The target was H/ACA ribonucleoprotein complex subunit 2, a eukaryotic protein from the machinery that converts uridine to pseudouridine in RNA.

Target sequence: MKRKTENEHQTDSSKKAKVDSDEFEKRLAFVQPFAQPLAGKKLTKRLFKLMELASEMKMLRRGVKEVVKALRKGEKGICVLAGDVTPFDVISHIPVFCEENEVLYCYVVDKASLGLASKTKRPTSVVFIPVAVKQKAEKHYVKCEKDLIQLVPVKTT

Starting minibinder, 63 residues: SREEERLRRIRKYRRILRYADRMLGKLPEFGARDPESGRRERRFLEETKRYVRRKLEEALAEQ

Predicted structure:
Amino acid sequence: MKRKTENEHQTDSSKKAKVDSDEFEKRLAFVQPFAQPLAGKKLTKRLFKLMELASEMKMLRRGVKEVVKALRKGEKGICVLAGDVTPFDVISHIPVFCEENEVLYCYVVDKASLGLASKTKRPTSVVFIPVAVKQKAEKHYVKCEKDLIQLVPVKTT
Amino acid sequence: SREEERLRRIRKYRRILRYADRMLGKLPEFGARDPESGRRERRFLEETKRYVRRKLEEALAEQ
Repeated sequence: MKRKTENEHQTDSSKKAKVDSDEFEKRLAFVQPFAQPLAGKKLTKRLFKLMELASEMKMLRRGVKEVVKALRKGEKGICVLAGDVTPFDVISHIPVFCEENEVLYCYVVDKASLGLASKTKRPTSVVFIPVAVKQKAEKHYVKCEKDLIQLVPVKTT
Repeated sequence: SREEERLRRIRKYRRILRYADRMLGKLPEFGARDPESGRRERRFLEETKRYVRRKLEEALAEQ
């Protein structure tokens, strides 16, 4: 005999029914009203590879406090934010700091994936890849730069 | 040169204003989920716009 207690849980696929007809727009509204510009699948993979390399070099900066500190110091690099962070104002000022410091930035879909790419099990809301990483990972870094320039503004500088 | 710096600042300020306007336009879609966060974000964006507009006007008036 078994009791339906804490371990008994039915499949939860029922949640998907409400958004099936506009799933892409729903993800956009859920992530993208604030999470612009949003990296596509290919750029996301390139950014995660660069983050892995930066982490191996002990240069990857994670978390809002560390990233804001780097930006306020005028450090250059690439900033990657998670598009599903709540409350949003936790990271919403970071794009403005990036624009002021001419730091390339974009969002990826979710903080869980960003955390995994940062070699942690915890969700991660933002990371910063200092330009110093370019010295040992130039090919990967430059490829991300080119993609980000095309992603963010109409004109490059 | 001083003129190139001025033009670069003008382009930067305009980019920030466009960003802020875009985000303000998206707030109603998001605010239902995070009303307090949405209110704080609106205040931040509006304050940013006020500051940046002033800086843009100053840059446009420089010689």

The site on the target ran from a loop carrying P33 and F34, across a helical stretch with F88, D89, S92, H93, P95 and V96, to the acidic E99 and E100. The binder covered it with two helices. From the first, K12, R15 and I16 faced the acidic end, Y19 the middle, and M23, K26 and F30 the loop end. The second contributed S37, R40, E41 and F44.

All structures and binding changes here were predicted computationally, and none was confirmed by measurement. Each design was one edit to the best design so far, and was compared with it.

## Design 1: F44H

F44H in the binder weakened predicted binding to the target. The phenylalanine, on the second helix, had rested against the target's H93 and V96. With histidine, the binder could not be placed reliably. A smaller, more polar ring was probably a poorer cover for the valine.

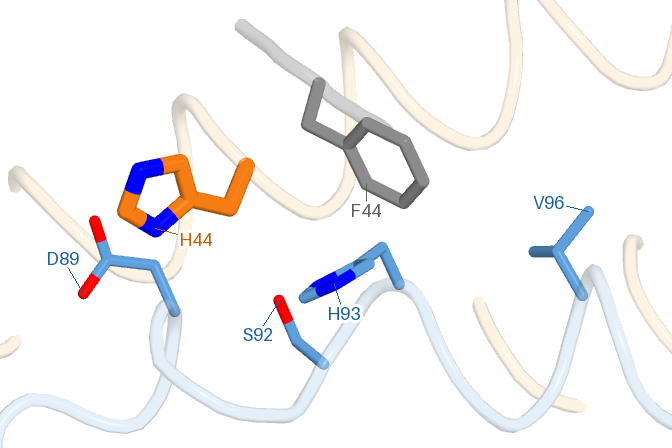
F44H near the target's H93 and V96, with the old side chain in gray, the new one in orange and target residues in blue. Here and below, any dashes link polar atoms that lie close in one sampled model; the text goes by what most predictions agree on, which may be fewer bonds.

## Design 2: K12H

Next came K12H, and predicted binding was greatly diminished by it. On the first helix, the lysine had lain against the target's E99 and E100. Histidine is shorter and mostly uncharged, so it plausibly gave up both reach and attraction to those acids, though the new pose was too uncertain to tell.

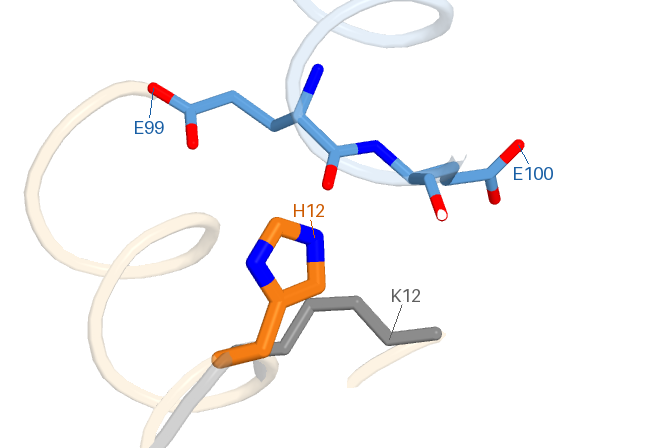
K12H, laid onto the earlier design's pose, beside the target's E99 and E100.

## Design 3: R33E

For R33E, the predicted change in binding was essentially none. Neither the arginine nor the glutamate, at the end of the binder's first helix, kept steady contact with the target. That may be why reversing the charge mattered so little.

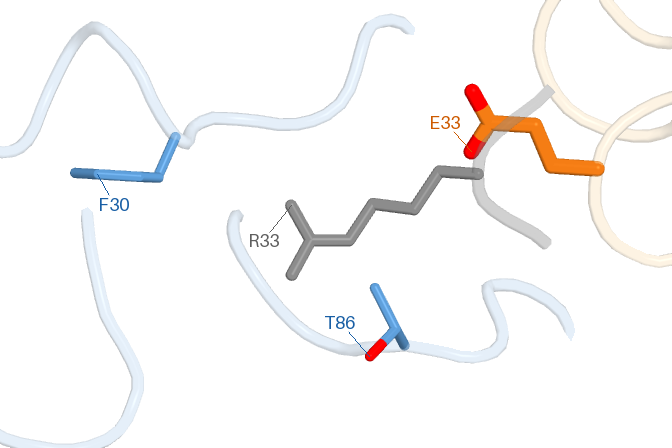
R33E, with the target's F30 and T86.

## Design 4: R33K

R33K at the same binder position weakened predicted binding. Like arginine, lysine had no lasting contact with the target. The contacts did not explain why keeping the charge should cost more than reversing it.

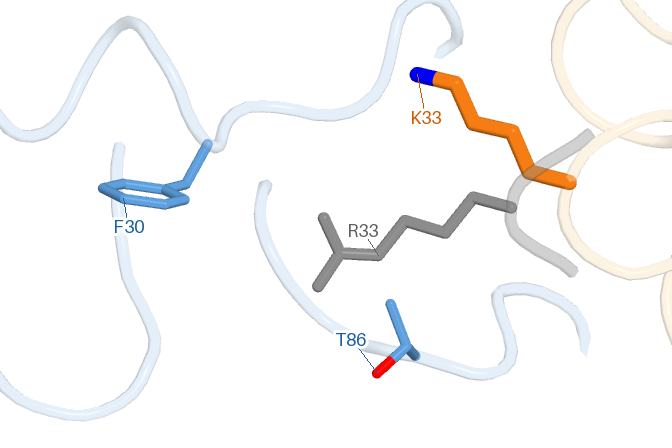
R33K, with the target's F30 and T86.

## Design 5: M23K

When M23K was examined, predicted binding fell sharply. The methionine, on the first helix, had nestled against the target's F34 and F88, and the lysine version found no dependable pose. Both side chains are long and flexible, but lysine likely brought a charge into an oily patch with nothing to balance it.

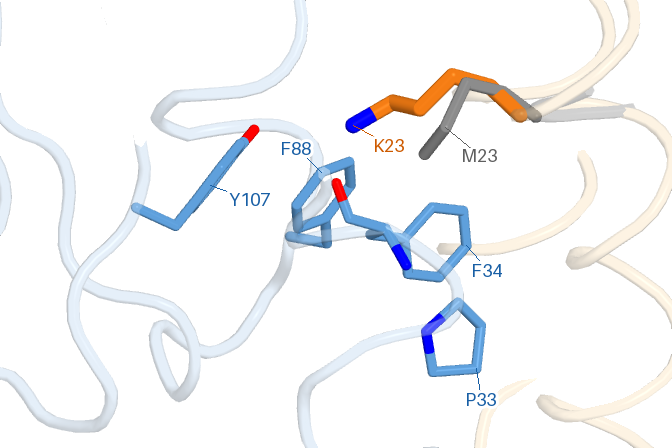
M23K, laid onto the earlier design's pose, near the target's P33, F34, F88 and Y107.

## Design 6: E41M

The predicted change for E41M was an increase in binding. The glutamate, on the second helix, had touched the target's F88 and hydrogen-bonded to S92. Methionine gave up that bond but lay against F34, F88, D89 and S92. A nonpolar chain probably suited the aromatic rings better, and it removed a negative charge near D89. This became the best design so far, and M41 was carried forward.

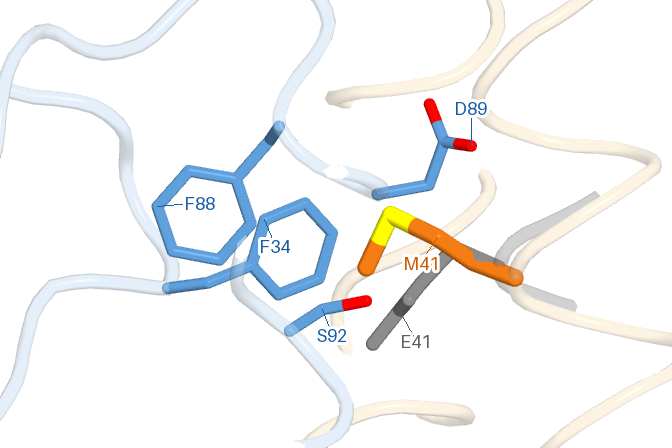
E41M among the target's F34, F88, D89 and S92.

## Design 7: S37Q

S37Q weakened predicted binding. The serine, on the second helix, had hydrogen-bonded to both the backbone and the side chain of the target's D89. Glutamine instead touched P87 and bonded to the backbone of F88. Despite some new packing elsewhere, the binder also lost R8's salt bridge to the target's E102 and Y19's bond to S92. The longer chain seemed to overshoot a spot that suited a short hydroxyl.

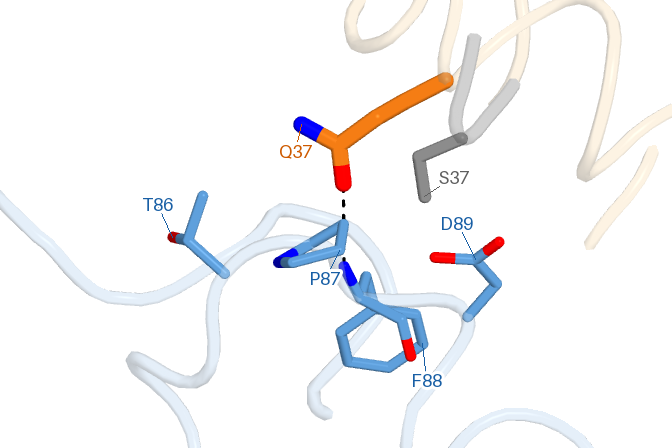
S37Q beside the target's T86, P87, F88 and D89.

## Design 8: L27M

With L27M, predicted binding was diminished. Leucine and methionine both reached from the first helix to the target's F34, although the distant salt bridge from binder R8 to E102 disappeared. Leucine's compact, branched shape may have fitted better, but the local contacts showed no clear cause.

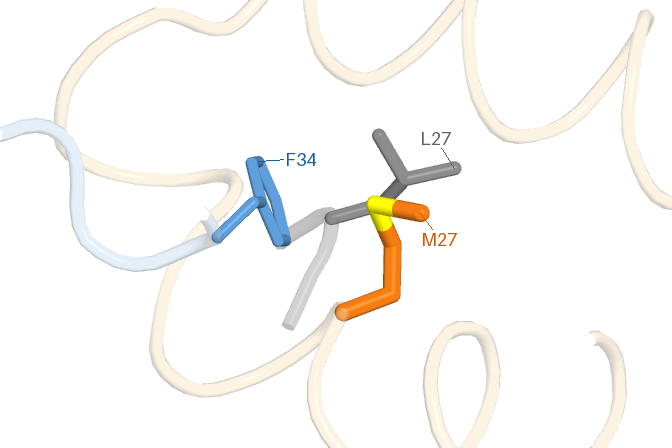
L27M next to the target's F34.

## Design 9: M23Y

For M23Y, the predicted change was a large decrease in binding. Tyrosine stayed against the target's F34 and added a hydrogen bond to its backbone, but lost methionine's contact with F88. Binder M41 also came away from F34, while binder F30 picked up P33. Taken with the lysine result, this suggested that position 23 needed a side chain both nonpolar and pliable.

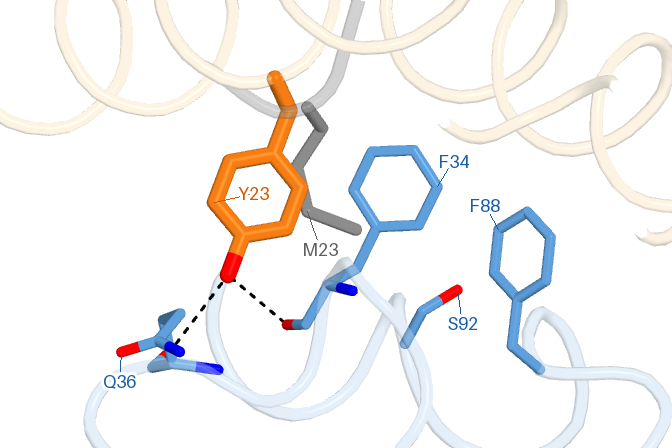
M23Y with the target's F34, Q36, F88 and S92.

## Design 10: F30Q

F30Q in the binder's first helix weakened predicted binding. The phenylalanine had leaned on the target's F34. Glutamine kept that contact, touched P33 and hydrogen-bonded to Q32, while binder M41 lost touch with F88. An exposed hydrogen bond competes with water, and this one apparently could not replace ring-to-ring packing.

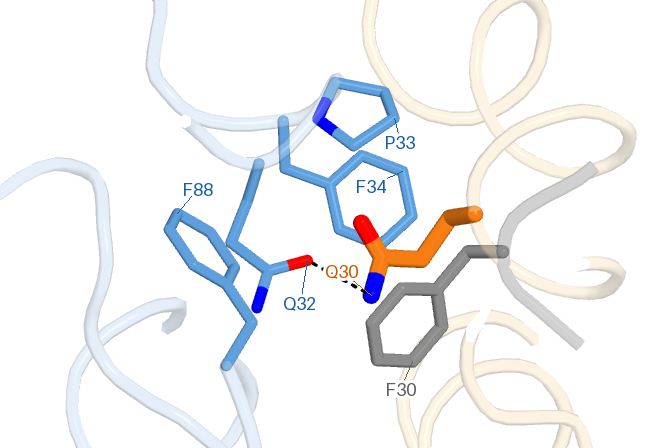
F30Q near the target's Q32, P33, F34 and F88.

## Design 11: Y19W

Y19W was examined next, and predicted binding dropped steeply. The tyrosine, midway along the first helix, had covered the target's P95 and V96 while hydrogen-bonding to the backbone of S92. Tryptophan kept the packing but not the bond. Binder S37 also lost its bonds to D89, and R8 its salt bridge to E102, suggesting that the larger ring disturbed the fit well beyond its neighbors.

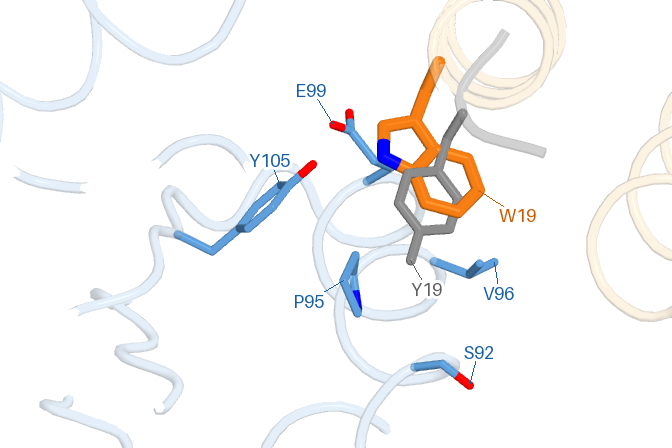
Y19W with the target's S92, P95, V96, E99 and Y105.

## Design 12: L27F

The prediction for L27F was a large decrease in binding. Unlike leucine, phenylalanine held no steady contact with the target, even with F34. The binder's R8 lost its link to E102, Y19 its bond to S92, and M41 its contact with D89. The rigid ring may have been unable to settle into leucine's space.

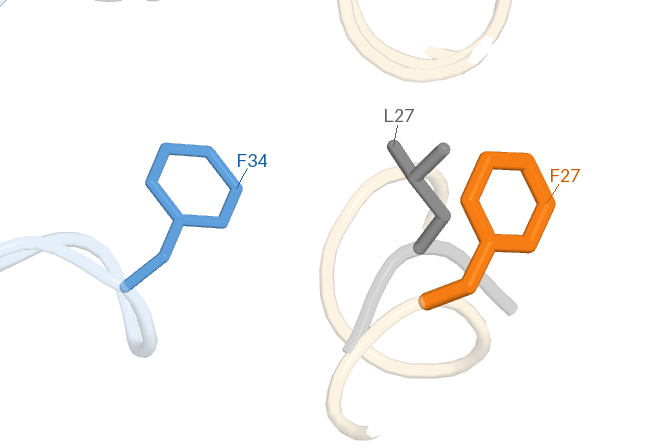
L27F next to the target's F34.

## Design 13: K26N

K26N left predicted binding about as it was. The lysine, on the first helix, had run along the target's P33 and F34, and the shorter asparagine reached only F34. Neither the lysine's charge nor its brush with the proline seemed to contribute much.

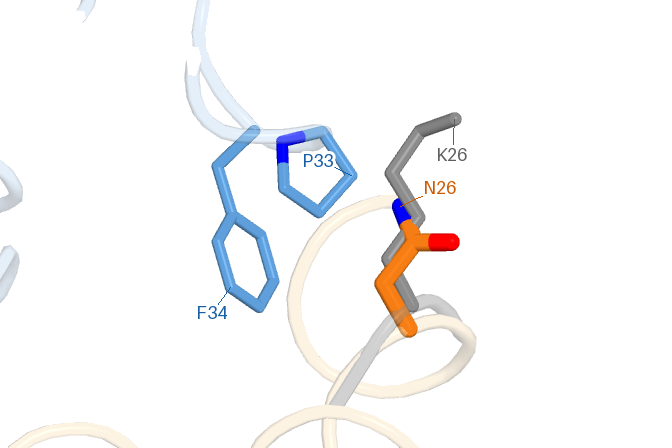
K26N beside the target's P33 and F34.

## Design 14: Y19S

With Y19S, predicted binding was greatly diminished. Serine kept a hydroxyl but was too short to hold on to the target, so the packing on P95 and V96 and the bond to S92 all went. Together with the tryptophan result, this suggested that the position needed tyrosine's particular combination of a ring and a hydroxyl at its tip.

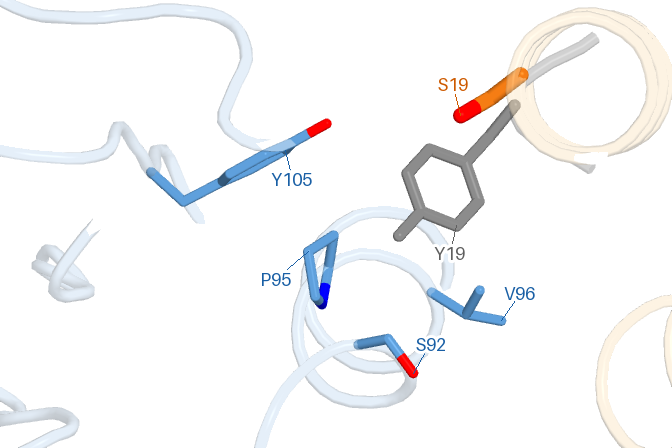
Y19S with the target's S92, P95, V96 and Y105.

## Design 15: R15W

For R15W, the predicted change was a decrease in binding. The arginine, on the first helix, had both lain against the target's E99 and formed a salt bridge with it. Tryptophan still touched E99 but could not pair with its charge, which was the likely cost.

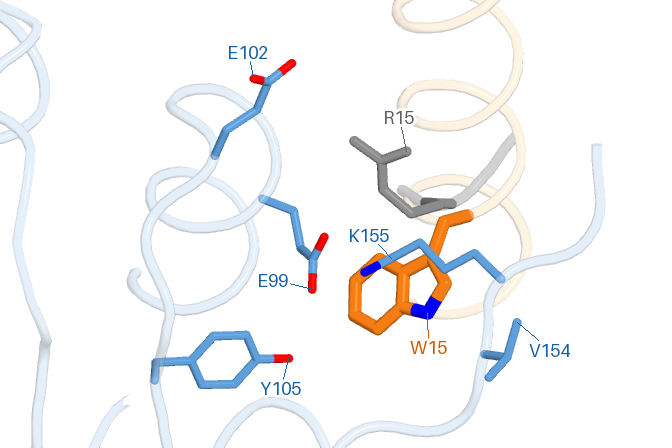
R15W near the target's E99, E102, Y105, V154 and K155.

## Design 16: R11A

R11A left predicted binding essentially unchanged. The arginine, early in the first helix, had touched the target's last residue, T157, and bonded to its backbone. Alanine did neither. Chain ends are often mobile, so that hold may have been worth little.

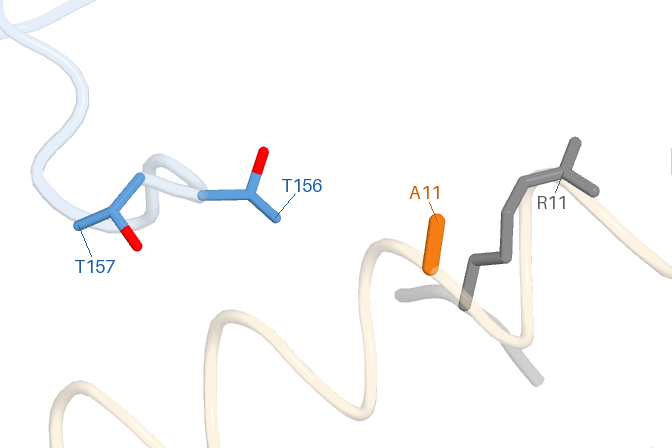
R11A near the target's T156 and T157.

## Design 17: L27W

When L27W was examined, predicted binding was diminished. Tryptophan lost leucine's contact with the target's F34, and the binder shifted. Its R15 moved from E99 toward E100 and E102, its I16 met V96, and the salt bridges of both R8 and R15 broke. The shift perhaps made room for the ring, which could be why it cost less than phenylalanine.

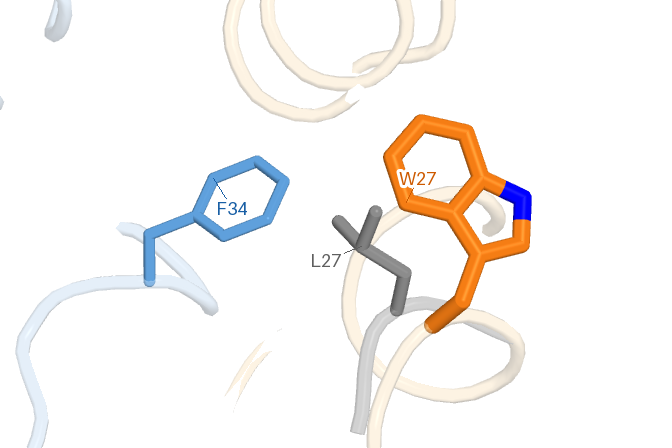
L27W, with the old binder laid onto the new pose, next to the target's F34.

## Design 18: E29M

The predicted change in binding for E29M was negligible. Neither side chain at this first-helix position steadily engaged the target, so the added nonpolar surface apparently went unused. The salt bridge from binder R8 to E102 vanished here too, a hint that its loss alone did not explain the earlier declines.

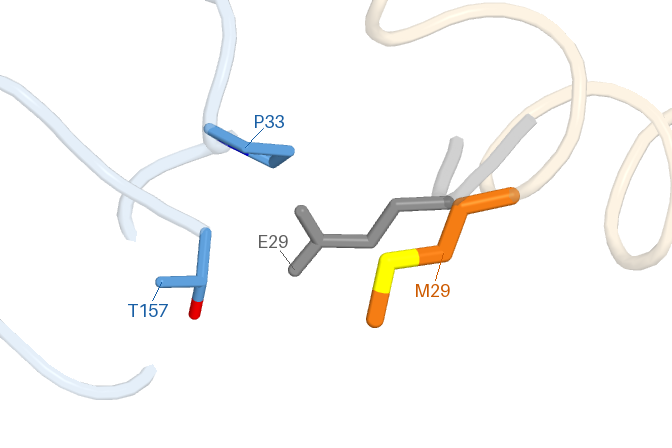
E29M, with the target's P33 and T157.

## Design 19: K26Y

K26Y strengthened predicted binding to the target. Tyrosine kept lysine's contacts with the target's P33 and F34, extended to F88, and hydrogen-bonded to the backbone of P33. Nearby, binder R22 bonded to the backbone of Q36, L27 reached F88 and F30 reached P33, although M41 left F34. Where asparagine had made little difference, a broad ring with a polar tip probably knitted the aromatic cluster together. This edit was kept.

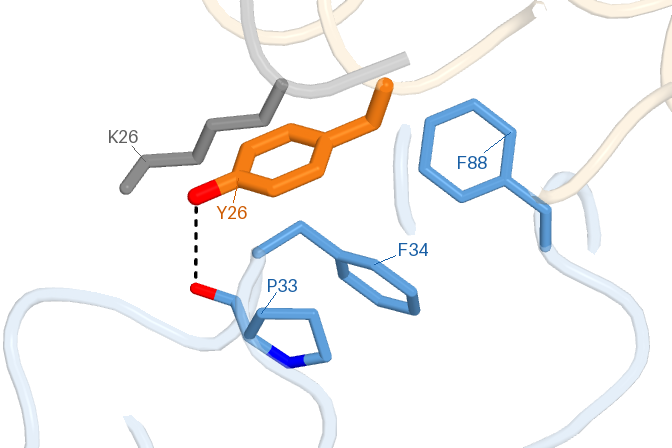
K26Y against the target's P33, F34 and F88.

## What the target asked of a binder

The best design overall was E41M+K26Y. It was predicted to bind far better than the starting design, with a confidently modelled interface.

Final sequence: SREEERLRRIRKYRRILRYADRMLGYLPEFGARDPESGRRMRRFLEETKRYVRRKLEEALAEQ

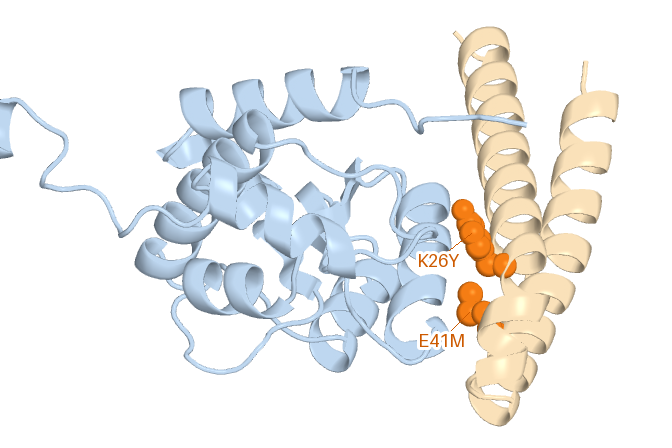
The whole final complex, with the target in pale blue, the binder in pale orange and the side chains that differ from the start as orange spheres.

Around the target's P33, F34 and F88, the predictions favored close, largely nonpolar packing, and both gains came there. That meant flexible methionines at binder positions 23 and 41, tyrosine at 26, leucine at 27 and phenylalanine at 30. Shape seemed to matter as much as oiliness, since a ring helped at 26 but hurt at 23 and 27.

In the middle, they favored binder Y19, covering the target's P95 and V96 while bonding to the backbone of S92, and F44 against H93 and V96. At the target's D89 they favored the short hydroxyl of binder S37, alongside an untested salt bridge from R40. Facing the acidic E99 and E100, they favored long, positive side chains, as in binder K12 and R15. Binder positions 11 and 29 tolerated the edits tried, and 33 gave mixed results.

What the predictions disfavored was a charge within the aromatic cluster, extra bulk at binder positions 19, 23, 27 or 37, loss of the ring at 19, and loss of positive charge at 12 or 15. They also argued against trading nonpolar packing for polarity, as at 30 and 44, even where the trade brought a new hydrogen bond.